# Mutating a minibinder against a Streptomyces I36 protein

The target was a peptidase inhibitor family I36 protein from Streptomyces.

Target sequence: MRFKTASALLAATAAVATTLGVATPASAGPMTGLYLGEHQGLGGNVWFFLGDTPNVRGAEDRASSVRNESGSAWILFEHKNYGGRAYCSPPYSWFNDLHVSWIGFGDKISSVKPMADCAGYPSL

Starting binder sequence: MDVNKIKKRVFEEAEKNGIPEEFWLDAFHVTMALAVGASADVDEVMPKASEEDKEKIRKIIKKVLKQNAAD

All structures and binding effects were predicted by computer; none was measured.

## The N-terminus and the helical face

The first variant put leucine in place of the binder's Met1 and serine in place of Ala38, and the predicted interaction was strengthened. Met1 had lacked a steady contact, whereas Leu1 lay against target Phe48. In the loop after helix 2, Ala38 had rested on target Met31; Ser38, with its added hydroxyl, hydrogen-bonded to that residue's backbone. The binder also shifted, and neither mutation could be credited alone. Both entered the parent sequence, the basis for subsequent variants.

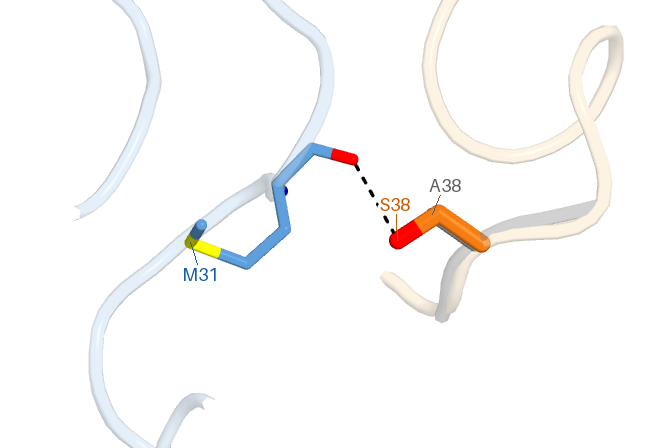
Serine (orange) in place of Ala38 (gray) near target Met31 (blue), with the old binder overlaid on the new pose. Each close-up shows one of several predicted models, with close polar atoms joined by dashes; a bond that most other predictions lack is treated as absent in the text.

Arginine in place of Lys7, with tyrosine in place of Phe28, would make binding far weaker on this prediction. Lys7, on helix 1, had hydrogen-bonded to the backbone of target Leu42 and Gly44 while leaning on Val46. Phe28, on helix 2, had met target Tyr35. The variant could not be placed reliably, suggesting that at least one site needed a particular shape as well as charge or aromaticity. Neither mutation was kept.

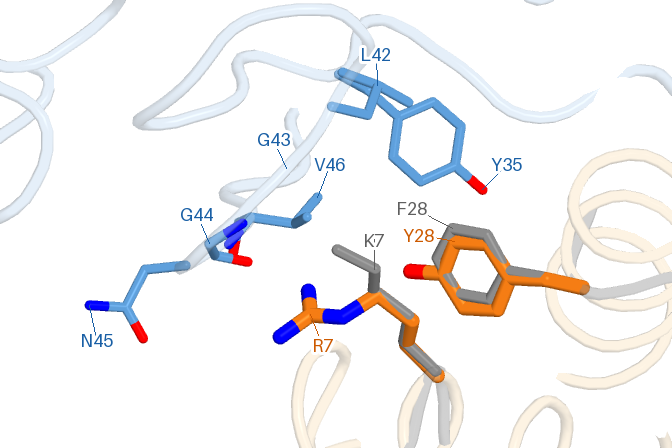
Arginine and tyrosine in place of Lys7 and Phe28, overlaid on the earlier pose near target Tyr35, Leu42, Gly44 and Val46.

With leucine in place of His29 on helix 2, predicted affinity increased relative to the parent sequence. His29 had contacted target Tyr35, Arg67 and Glu69, hydrogen-bonding to Arg67. Leu29 lay against Tyr35 and Arg67 without that bond, so nonpolar contact with the ring and the arginine's stem may have mattered more. The binder moved, giving up Leu1's packing on target Phe48 and Ser38's bond to target Met31. Leu29 joined the parent sequence.

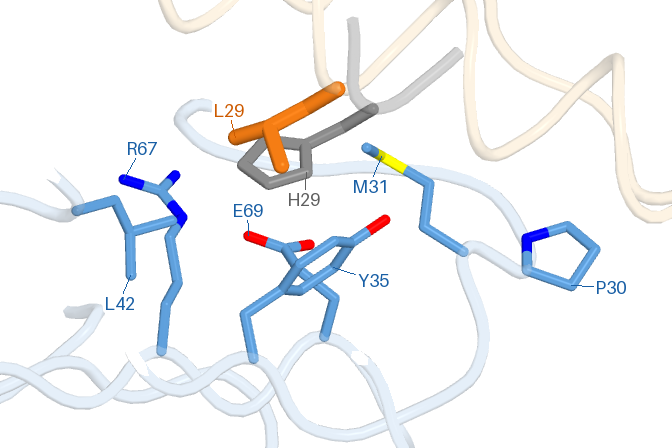
Leucine in place of His29, with target Tyr35, Arg67 and Glu69.

The variant with phenylalanine in place of Leu1 was compared with this new parent sequence, and its predicted binding was judged about equivalent. Leu1 had by then only grazed target Phe48, and the larger ring found no steady partner in a shifted complex. Leu1 stayed.

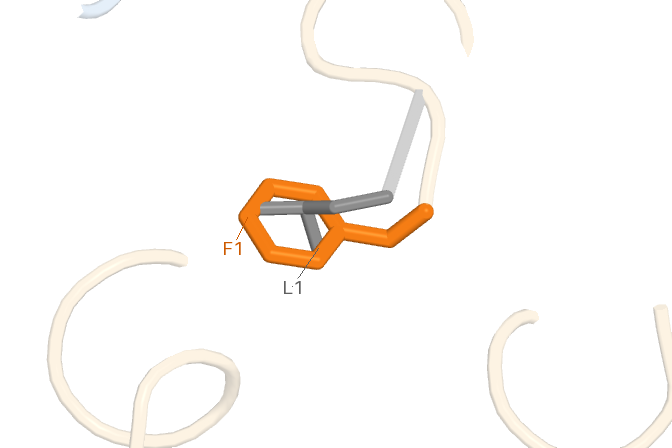
Phenylalanine in place of Leu1, with the old binder overlaid on the new pose.

## Helix 2 and the target's aromatic residues

In a word, the prediction for tryptophan in place of Met32 was neutral. Both side chains spanned target Tyr35 and Phe48, although the binder shifted and its Val3 lost contact with Phe48. The site apparently accommodated extra bulk without rewarding it, and Met32 was retained.

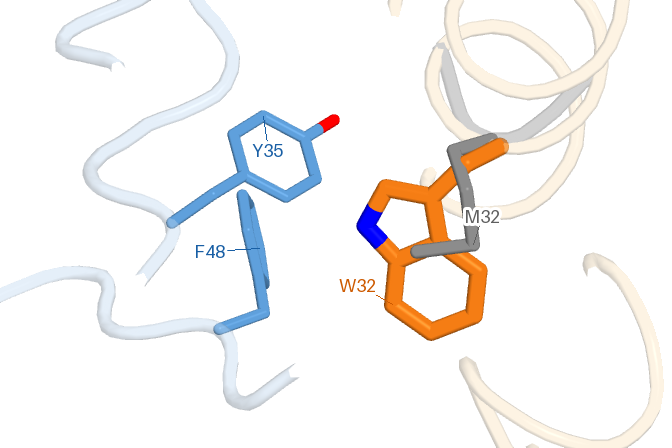
Tryptophan in place of Met32 beside target Tyr35 and Phe48, with the old binder overlaid on the new pose.

In the variant with leucine in place of Phe28, the modelled interaction was weakened. Leu28 did not maintain the contact with target Tyr35, perhaps because it lacked phenylalanine's reach and flat face. Elsewhere, binder Ser38 settled against target Thr32, while binder Val3 left target Phe48. The mutation was dropped.

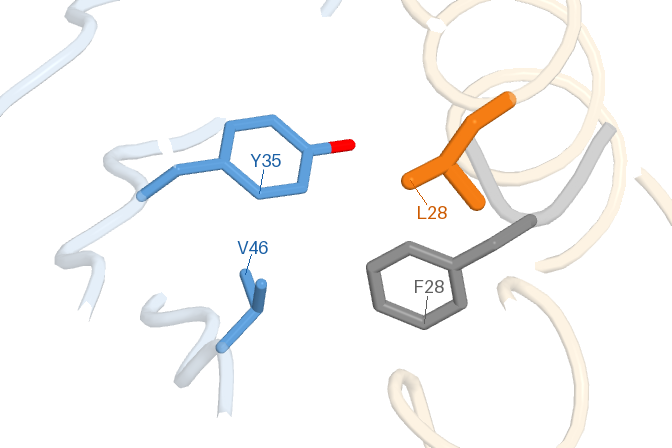
Leucine in place of Phe28, with target Tyr35 and Val46.

Glycine in place of Met32 was predicted to make binding far weaker. No dependable bound arrangement emerged. Glycine removed the side chain that had covered target Tyr35 and Phe48, and its flexibility may also have loosened helix 2. Together with the tryptophan result, this suggested a need for a substantial hydrophobic group. Met32 again remained.

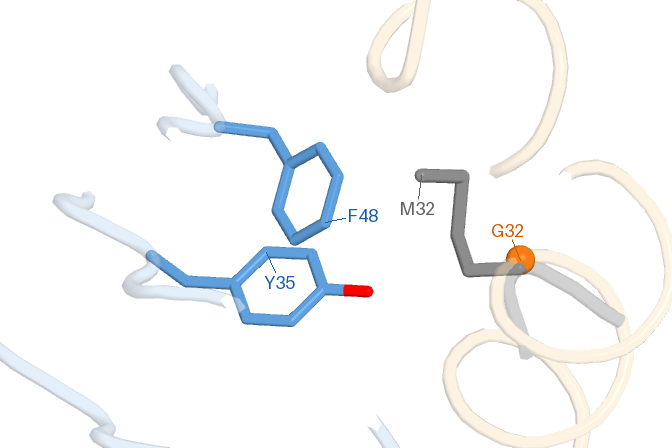
Glycine in place of Met32, overlaid on the earlier pose beside target Tyr35 and Phe48.

## The loop after helix 2

With alanine back in place of Ser38, computed affinity roughly matched that of the parent sequence. Ser38 had been only brushing target Pro30, Met31 and Thr32, so there was probably little to lose. In the repositioned binder, Ala38 skimmed target Thr13 and Thr32, and Val45 gained contact with target Leu9. Ser38 was kept.

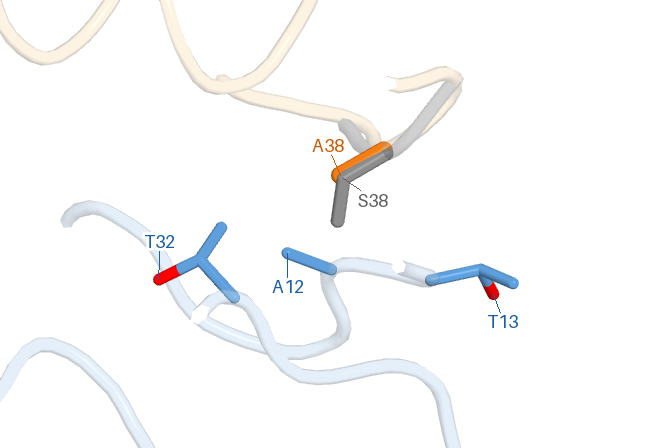
Alanine in place of Ser38 near target Ala12, Thr13 and Thr32, with the old binder overlaid on the new pose.

Threonine in place of Ser39 was set against the parent sequence, and its predicted binding was judged better. Either residue made only glancing contact with target Pro30, so the contacts at this position did not explain the gain. Threonine's branched side chain may have restricted the loop's movement. Thr39 was carried forward.

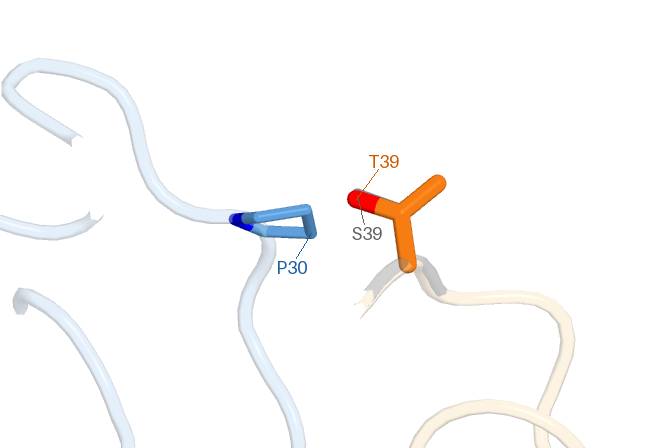
Threonine in place of Ser39 near target Pro30, with the old binder overlaid on the new pose.

Summed up briefly, the prediction for phenylalanine in place of Ser38 was far worse. In the updated parent sequence, Ser38 once more hydrogen-bonded to the backbone of target Met31. Phe38 instead pressed against Met31 and Thr32, and the binder moved. Because alanine had been tolerated, albeit before Thr39 arrived, excess bulk was as plausible a cause as the missing bond. The mutation was discarded.

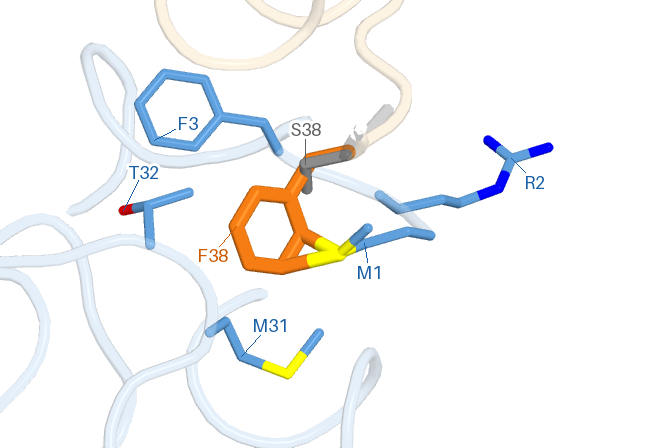
Phenylalanine in place of Ser38 near target Met31 and Thr32, with the old binder overlaid on the new pose.

## Charged contacts and the surrounding surface

In the variant with aspartate in place of Lys7, the predicted interaction was greatly weakened. The binder had no well-defined position on the target. Lysine can donate hydrogen bonds to backbone carbonyls, which presumably suited target Leu42 and Gly44, and its long stem had reached Val46. Short, negative aspartate could supply neither feature. Lys7 stayed.

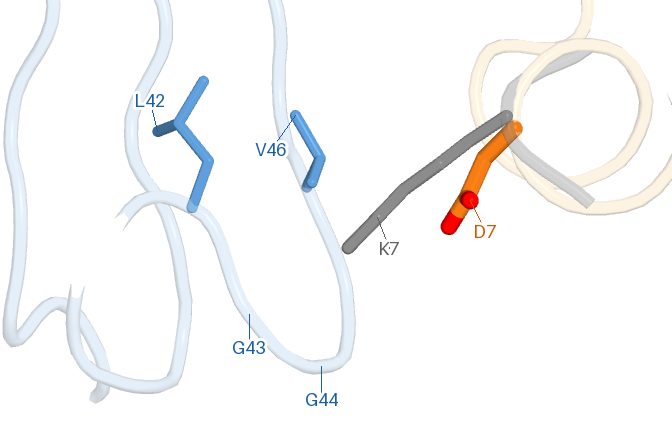
Aspartate in place of Lys7, overlaid on the earlier pose near target Leu42, Gly43, Gly44 and Val46.

Isoleucine in place of Val36, with lysine in place of Glu52, would leave binding little different on this prediction. On helix 2, Val36 had scarcely reached target Phe48, whereas Ile36 nestled against Thr32 and Phe48 in a shifted complex. Position 52, on helix 3, had no steady target contact with either charge. The added packing came with no net gain, and neither mutation was adopted.

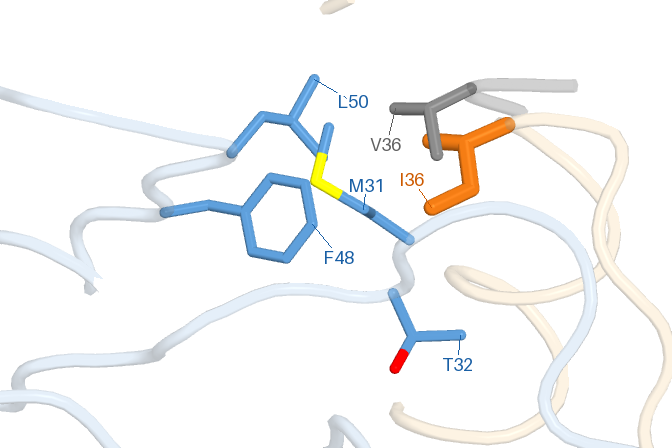
Isoleucine in place of Val36, with target Met31, Thr32, Phe48 and Leu50.

With glycine in place of Asp26 and phenylalanine in place of Met46, predicted affinity decreased relative to the parent sequence. Asp26, on helix 2, had formed salt bridges with target Arg2 and Arg67; glycine lost them, and the binder shifted. Binder loop position 46 made no steady contact before or after. The lost charge pairing seemed the likelier cause, although it was not tested alone. Both mutations were dropped.

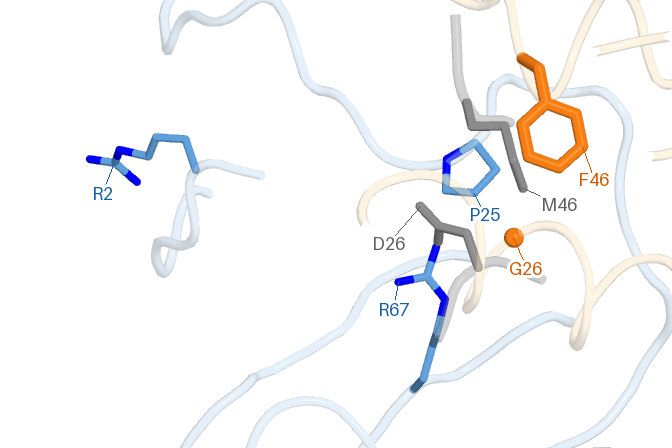
Glycine and phenylalanine in place of Asp26 and Met46, with target Arg2, Pro25 and Arg67.

The variant with tyrosine in place of Leu1 and isoleucine in place of Thr39 was weighed against the parent sequence, and its modelled binding was judged far worse. Tyr1 engaged target Phe48 more fully than leucine had, while position 39 traded its light touch on target Pro30 for packing on Ala8. However, the binder moved and its Asp26 lost the salt bridge to target Arg67. The new contacts may have favored a poorer overall fit. Neither mutation was kept.

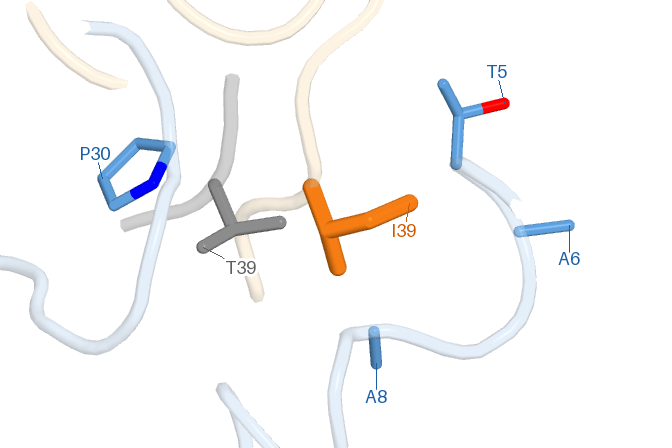
Isoleucine in place of Thr39, with target Thr5, Ala6, Ala8 and Pro30.

Put briefly, isoleucine in place of Phe28 was predicted to be far worse. Phe28 had rested on target Tyr35, but the variant yielded no trustworthy complex. Like leucine, isoleucine lacked a ring, and its branching near the backbone may also have suited the helix less well. Phe28 remained.

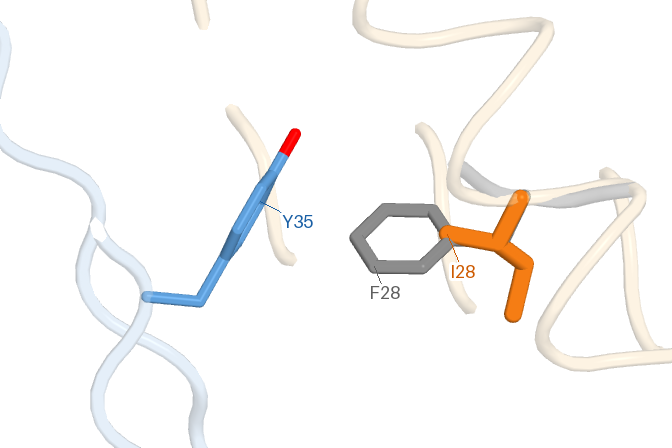
Isoleucine in place of Phe28, overlaid on the earlier pose beside target Tyr35.

In the variant with glutamine in place of Lys7 and arginine in place of Val45, the computed interaction was greatly weakened. Gln7 merely skimmed target Leu42, Gly44 and Val46, without lysine's hydrogen bonds. In the binder's loop, Val45 had grazed target Arg2; Arg45 formed a salt bridge with target Glu69 but sat near the like charge of Arg67. As the binder shifted, its Leu1 and Ala40 gained contact with target Phe48 and Pro30, respectively, while its Asn4 lost packing on target Asn45 and its Asp26 lost the bridge to Arg67. Either mutation could have contributed, and both were rejected.

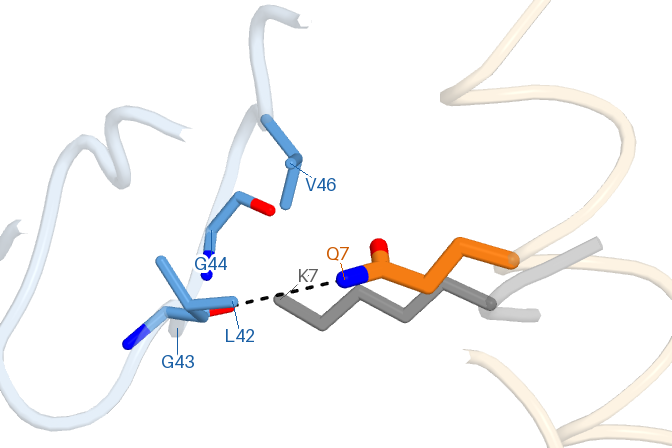
Glutamine in place of Lys7, with target Leu42, Gly43, Gly44 and Val46.

## The whole interface

The best design carried leucine in place of both Met1 and His29, serine in place of Ala38 and threonine in place of Ser39. It was predicted to bind far better than the starting design, with a confidently modelled interface.

Final binder sequence: LDVNKIKKRVFEEAEKNGIPEEFWLDAFLVTMALAVGSTADVDEVMPKASEEDKEKIRKIIKKVLKQNAAD

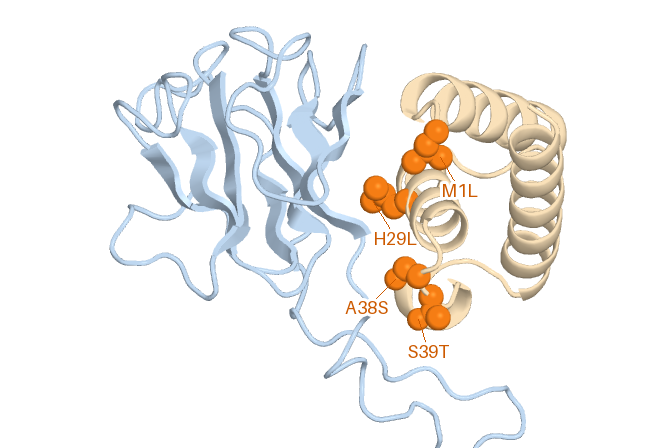
The final complex, with the target pale blue, the binder pale orange and side chains that differ from the start as orange spheres.

The predictions favored a hydrophobic face on helix 2 around target Tyr35: phenylalanine at binder position 28, leucine over histidine at 29, and a large side chain at 32 that also covered target Phe48. Alongside it, Asp26 paired with target Arg2 and Arg67. On helix 1, they favored lysine at 7 to bond to the backbone of target Leu42 and Gly44, with binder Val3 and Asn4 engaging target Val46. In the loop, they favored a small residue at 38, where serine could bond to target Met31, and threonine at 39.

They disfavored leucine or isoleucine at 28, glycine at 32 and a bulky ring at 38. Every variant that replaced Lys7 fared far worse, though only aspartate was tested alone, and those that lost the Asp26 bridge to target Arg67 also fell behind. Larger side chains at binder positions 1, 32 and 36 brought no predicted benefit over the parent sequence in the variants tried.